An arginine juts from a helix of L-serine dehydratase from Bacillota, offering both a positive charge and a long stem to lean against. It belongs to the site addressed here by an antibody Fv. Every structure and binding effect below is inferred by computation, not observed.

Target: MREYSVFDILGPIMIGPSSSHTAGAARLGKEARNIVGDDFKAIKFYLHGSFAETYKGHGTDRALVAGALGMEPDDEKLRDALNIAKEKGIDIEFIPTDLGEDKHPNTVKMIFTKNDGSEVEVLGSSIGGGNIQIL

Starting Fv: VH: QVQLVQSGAEVKKPGSSVKVSCKASGGTRRYLDTHWVRQAPGQGLEWMGGIDGYNGKADYNQRFKGRVTITADESTSTAYMELSSLRSEDTAVYYCAREDDLDLLEYTIAYWGQGTLVTVSS VL: DIVMTQTPLSLSVTPGQPASISCRSSQSLQYDDKPANLHWYLQKPGQSPQLLIYFVSNRASGVPDRFSGSGSGTDFTLKISRVEAEDVGVYYCMQEFMRRITFGQGTKLEIK

Here is the predicted structure of the unmutated complex.
């Protein structure tokens, strides 16, 4: 189930120590935003496997939020994503979890709470080289 | 440059508590984690716990069995560590240490306070 | 918790000679294509620790290129290609996993 995205072809710019945990995470957040729209007030990130174990050191948390805020993976503002979310009144939570042994270790379940209170779930994986897969 | 300045040395009796402060200055980024690390005389570094700068949740080394409380005040850029039920073996230098982003989303402890000597004697 | 074991615990080196310090973890710190969350600190006499190497092999700002880090899995190494007098102190490896931190015991480096 290996896929190449148009984003990888258009010149992936890898910033930070791990493209799977930074650029892939930002792309996951941004693709989730594309699915959900921009009218949300909260996001819960359920982090699986490697994402759950190492997200603080590799900035996966900021990358996910930055993507959900619409930033490109190479945006210098990625490091400010949590502050920007706070200023916009968007509640952010990260929850280490186990989504099952059949999931790629870089898997996240993102639950968006829309402004009307409805919830939208997006499940995706960062599968290497900055490539992502929405499940 | 970021500086972490800790409160001064303290002499305490067994059974009492101590609270050490750590104030950050010099352009530090918001929502960075702060850790507390102690060093007994002639010994190595021992992690006591840390606090998440975004959600304010603390994690602790189990060796302290609930004697440590770590808090932070984001408005003053100050973190606190309180150690209760002091024993003579708690005599140590106590460091605060703060994470920073070293190369766009590469976080680890980058800054250390000057250390606070806490002496516990009867 | 993950245990970090350093060897040697003490090292006496003639100026200009190389030094090597080993750090081993009680479980693998390796995931896929990313570097381990493994770092090195130097505590010079009478000073606070200072960051030397981050994420296995990256030198912190101002650290001379005679310092290098390497390793993967459970085995990590700090090397000094030519020891200088200013390098004396205690070297610690450190790992972070699930927001929990563990230091190695420290390696005291002295000049002969």
């Amino acid at each position: 189930m290996r896929e190449y995205s148009v984003f990888d072809i258009l010149g992936p710019i890898m910033i930070g120590p791990s493209s799977s945990h930074t650029a892939g995470a930002a792309r996951l957040g941004k693709e989730a935003r594309n699915i959900v729209g921009d009218d949300f007030k909260a996001i819960k990130f359920y982090l699986h496997g490697s994402f759950a174990e190492t997200y603080k050191g590799h900035g996966t948390d900021r990358a996910l939020v930055a993507g959900a805020l619409g930033m490109e993976p190479d945006d210098e503002k990625l490091r400010d994503a949590l502050n920007i979310a706070k200023e916009k009144g968007i509640d952010i939570e990260f929850i280490p979890t186990d989504l099952g042994e059949d999931k790629h270790p870089n898997t996240v379940k993102m639950i968006f709470t829309k402004n009307d209170g409805s919830e939208v779930e997006v499940l995706g994986s960062s599968i290497g080289g900055g490539n992502i897969q929405i499940l | 440059q970021v500086q972490l300045v800790q409160s001064g040395a303290e002499v305490k009796k067994p059974g009492s508590s101590v609270k050490v402060s750590c104030k950050a200055s010099g352009g530090t980024r918001r929502y960075l984690d702060t850790h507390w690390v102690r060093q007994a005389p002639g010994q190595g570094l021992e992690w006591m716990g840390g606090i998440d700068g975004y959600n304010g949740k603390a994690d602790y080394n189990q060796r302290f069995k609930g004697r440590v409380t770590i808090t932070a005040d984001e408005s003053t850029s100050t973190a606190y560590m309180e150690l209760s039920s002091l024993r003579s073996e708690d005599t140590a230098v106590y460091y605060c240490a703060r994470e920073d982003d070293l190369d766009l989303l590469e976080y680890t402890i980058a800054y250390w306070g000057q250390g606070t000597l806490v002496t516990v004697s009867s | 918790d993950i245990v970090m074991t350093q060897t040697p615990l003490s090292l006496s080196v003639t100026p200009g000679q190389p030094a090597s310090i080993s750090c081993r973890s009680s479980q693998s710190l390796q995931y896929d294509d990313k570097p381990a969350n493994l770092h090195w600190y130097l505590q010079k006499p009478g000073q606070s620790p200072q960051l030397l190497i981050y994420f296995v092999s990256n030198r912190a700002s101002g650290v001379p290129d005679r310092f290098s880090g390497s390793g993967s899995g459970t085995d990590f190494t700090l090397k000094i290609s030519r020891v200088e007098a200013e390098d004396v102190g205690v070297y610690y490896c450190m790992q972070e996993f699930m927001r929990r931190i563990t230091f190695g015991q420290g390696t005291k480096l002295e000049i002969k």

Numbering is sequential along each chain. Binder residues carry VH or VL, while unlabelled ones, like that arginine, R79, are the target's. Each candidate is compared with the template, the best design so far.

## VH 54 and VL 37

How would VH Y54→F with VL N37→S change the interaction? The prediction is that it likely wouldn't, so the template stays. The phenylalanine keeps L82 and adds I92 and F94, while the serine gives up a faint touch on G57. Contacts with R79 and P17 fade elsewhere, so gains and losses may cancel.

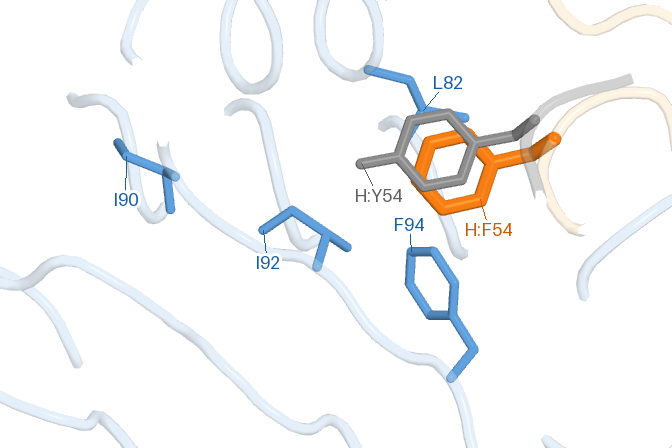
VH Y54→F near L82, I90, I92 and F94, with the old side chain gray, the new one orange and target residues blue. Each close-up shows one of several predicted models, with close polar atoms joined by dashes; the text counts only contacts that most of the models share.

## VH 52 and VH 54

Where does the candidate with VH D52→K and VH Y54→K land? Far below the template, as computed. The aspartate paired with K56 and the tyrosine rested against L82. No reliable pose emerges, but repulsion between the new lysines and K56 is a plausible cause.

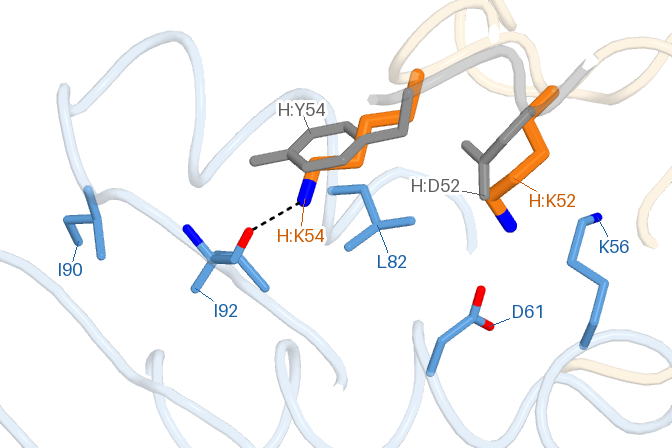
VH D52→K and VH Y54→K with K56, D61 and L82.

## VH 54 and VL 33

Does VH Y54→V with VL D33→S favour or disfavour binding? It is predicted to disfavour it. Valine may be too short to replace the ring against L82, and serine may miss the aspartate's hydrogen bond to S20. The modelled complex is too uncertain to confirm either.

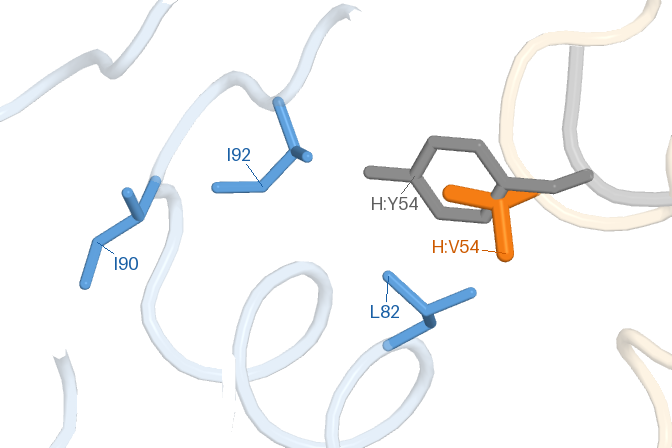
VH Y54→V beside L82, I90 and I92.

## VH 101 and VH 105

Weaker or stronger: the binder with VH D101→K and VH L105→I? Much weaker, by prediction. The aspartate formed a salt bridge with R79, and the leucine nestled among T22, R62, L78 and their neighbours. Placing a positive charge by R79 is the likelier problem, though there is no dependable structure to check.

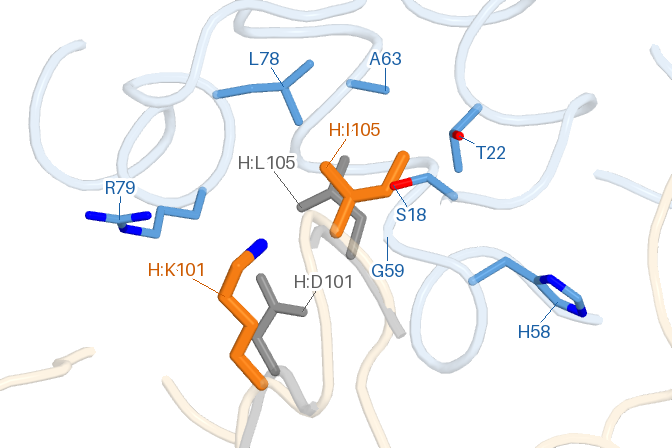
VH D101→K and VH L105→I among T22, G59, L78 and R79.

## VH 101 and VH 104

Would VH D101→E with VH L104→F tighten or loosen the grip? It is predicted to tighten it greatly, and this becomes the template. In CDR-H3, glutamate preserves the salt bridge to R79, while phenylalanine extends the leucine's contact with R79 to I15 and E76. The broader ring may cover this surface better, though the longer acid could also contribute.

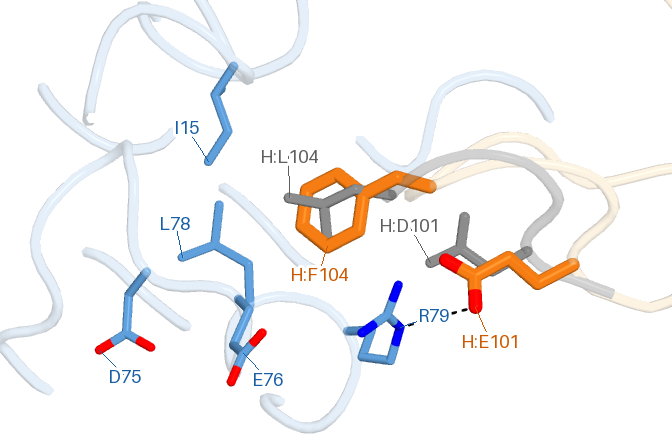
VH D101→E and VH L104→F with I15, E76 and R79.

## VH 104 and VL 32

Do VH F104→E and VL D32→L push affinity up or down? Down, in the calculations. Glutamate loses the ring's packing and only grazes G16 and P17. In CDR-L1, leucine trades hydrogen bonds to S20 and N106 for contact with P105. Either loss could be responsible.

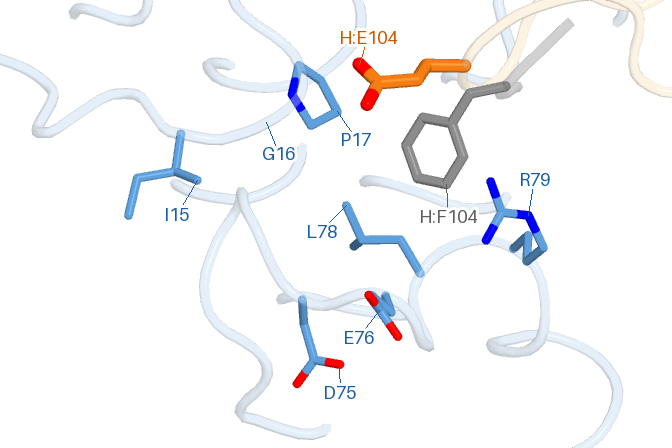
VH F104→E near I15, G16, P17, E76 and R79.

## VH 29 and VH 32

What would VH R29→Y with VH L32→Y do to the interaction? It is expected to strengthen it, and both CDR-H1 replacements are kept. VH 29, which had no stable partner, gains a backbone hydrogen bond to N83, while VH 32 still only brushes R62. Nearby VH R30 gains a backbone hydrogen bond to R62, suggesting a better-seated loop despite its approach to the like-charged R79.

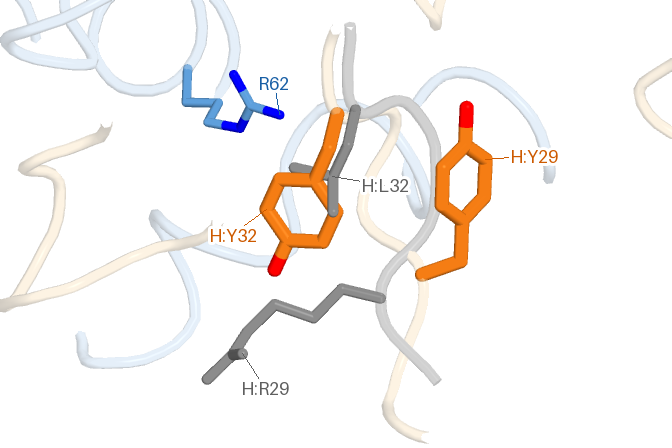
VH R29→Y and VH L32→Y with R62.

## VH 52 and VH 107

Where do VH D52→E and VH Y107→D leave the design relative to the template? Far below it in predicted binding. The salt bridge to K56 survives, as does the backbone bond to G57, and the new aspartate even pairs with R62. But the tyrosine's packing against G57, G59 and R62 disappears, hinting that a charge pair cannot replace the ring.

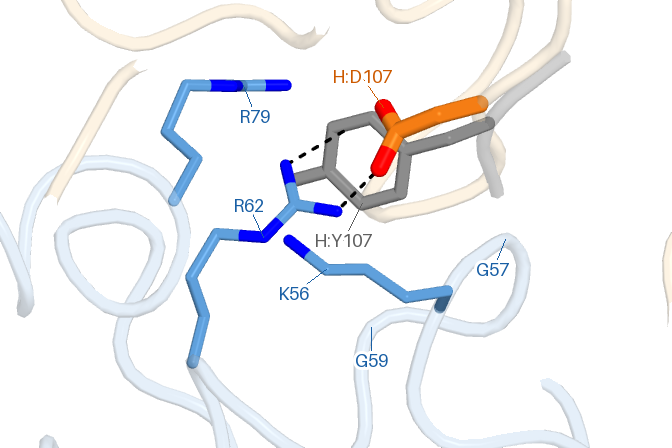
VH Y107→D beside G57, G59 and R62.

## VL 98 and VL 101

Is binding favoured or disfavoured by VL M98→F with VL I101→L? Favoured, the prediction says, and both join the template. In CDR-L3, phenylalanine keeps the methionine's contacts with A52 and E53 and adds P96, a good partner for an aromatic ring. VL 101 makes no lasting contact either way. Elsewhere, VH Y54 gains contacts with A85 and K86, while VH D52 loses its salt bridge.

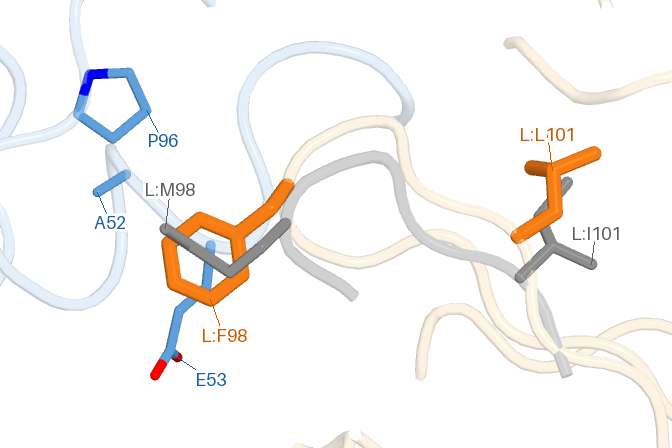
VL M98→F and VL I101→L with A52, E53 and P96.

## VH 105 and VL 99

Is the binder weaker or stronger with VH L105→I and VL R99→V? Weaker, as modelled. Isoleucine, branching nearer the backbone, picks up G59 but loses T22 and R62. Valine removes a like charge near K56, yet forfeits the arginine's packing there and its hydrogen bond to Y55. VH E99 also loses its salt bridges to K56 and R62, so the cost may be spread widely.

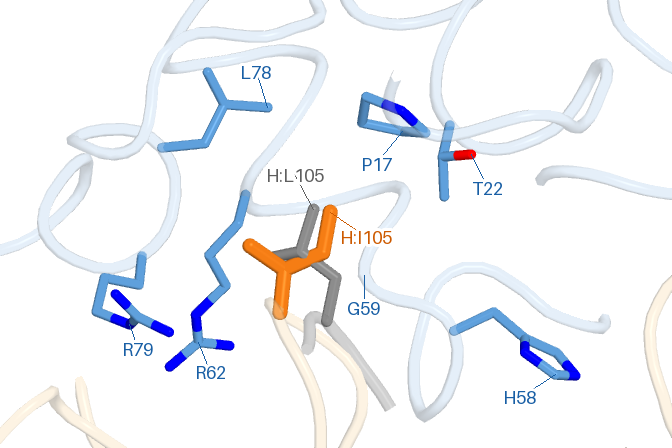
VH L105→I among T22, G59, R62, L78 and R79.

## VL 32 and VL 98

Would VL D32→I with VL F98→M tighten or loosen the hold? Loosen it, according to the prediction. Like leucine earlier, isoleucine meets P105 but cannot hydrogen-bond to S20 and N106. Returning to methionine gives up P96, and VH Y54 loses its recent gains. Both replacements may share the blame.

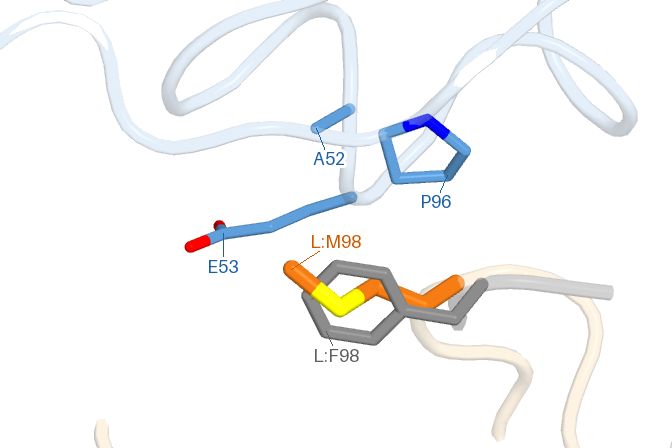
VL F98→M beside A52, E53 and P96.

## VH 54 and VH 99

Which way do VH Y54→I and VH E99→Q move affinity? Computed affinity goes sharply down. The tyrosine lay along L82, A85, K86 and I92, hydrogen-bonding to the backbone of K86 and I90. Isoleucine touches D61, L82 and F94 without those bonds. Neutral glutamine loses the salt bridges to K56 and R62, and a restored bridge from VH D52 apparently cannot compensate.

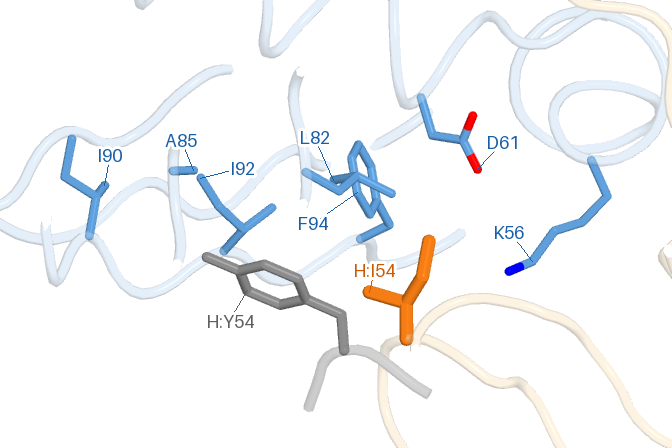
VH Y54→I with D61, L82, A85, I90, I92 and F94.

## VH 31 and VL 97

How would VH Y31→R with VL F97→H alter the interaction? It is predicted to strengthen it, and both carry forward. Histidine loses the phenylalanine's contact with T54 but adds a hydrogen bond to E53, plausibly suiting that acid better. Arginine keeps L82, drops N83 and brings a like charge near K86, so its contacts explain no benefit.

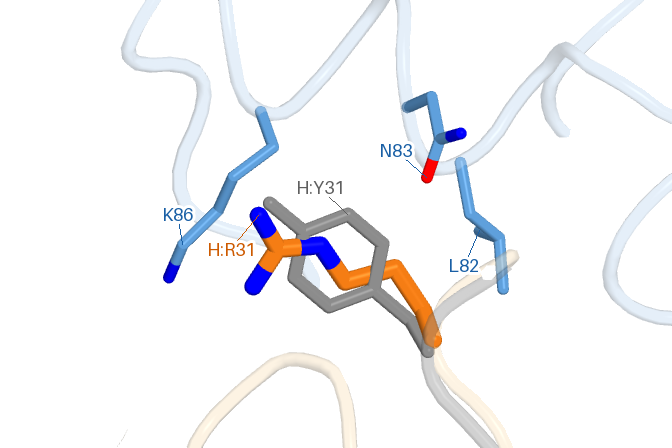
VH Y31→R near L82, N83 and K86.

## VH 33 and VL 31

Where does the candidate with VH D33→K and VL Y31→W rank? Far below the template in the predictions, with no trustworthy pose. Lysine reverses a charge that paired with K56, and the bulkier tryptophan may disturb the tyrosine's hydrogen bond to E53 and its fit against T54.

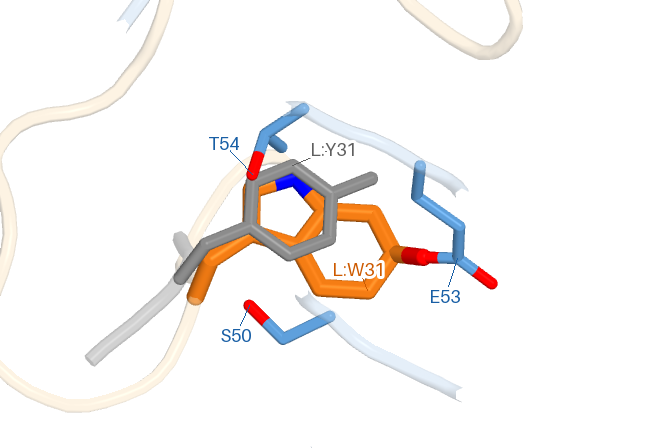
VL Y31→W beside S50, E53 and T54.

## What this target wants

The best design, predicted to bind far better than the start, combines VH R29→Y, VH Y31→R, VH L32→Y, VH D101→E and VH L104→F with VL F97→H, VL M98→F and VL I101→L.

Its sequence: VH: QVQLVQSGAEVKKPGSSVKVSCKASGGTYRRYDTHWVRQAPGQGLEWMGGIDGYNGKADYNQRFKGRVTITADESTSTAYMELSSLRSEDTAVYYCAREDELDFLEYTIAYWGQGTLVTVSS VL: DIVMTQTPLSLSVTPGQPASISCRSSQSLQYDDKPANLHWYLQKPGQSPQLLIYFVSNRASGVPDRFSGSGSGTDFTLKISRVEAEDVGVYYCMQEHFRRLTFGQGTKLEIK

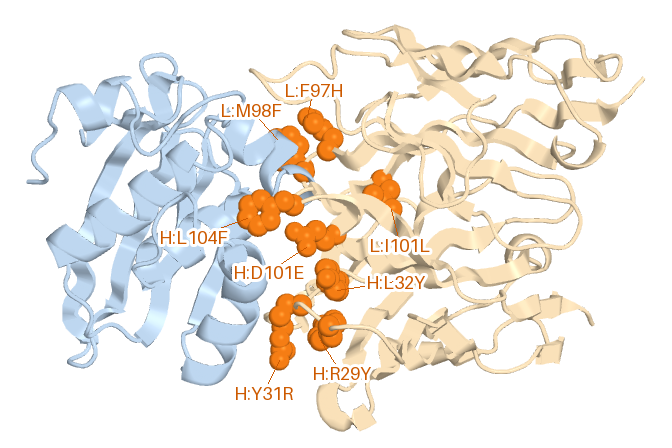
The whole final complex, with the target pale blue, the binder pale orange and side chains that differ from the start as orange spheres.

Because replacements came in pairs, preferences at single positions remain inferences. The predictions favour acids at VH 33, VH 99 and VH 101, facing K56, R62 and R79. Around them, they favour aromatic rings at VH 54 by L82, VH 104 by E76 and R79, VH 107 over G57 and G59, and VL 98 by P96. Leucine appears to suit VH 105, and hydrogen-bonding side chains suit VL 31, VL 32, VL 97 and VL 99.

The predictions disfavour lysines facing the target's basic residues, branched aliphatic side chains at VH 54 or VL 32, and acids in place of the CDR-H3 rings.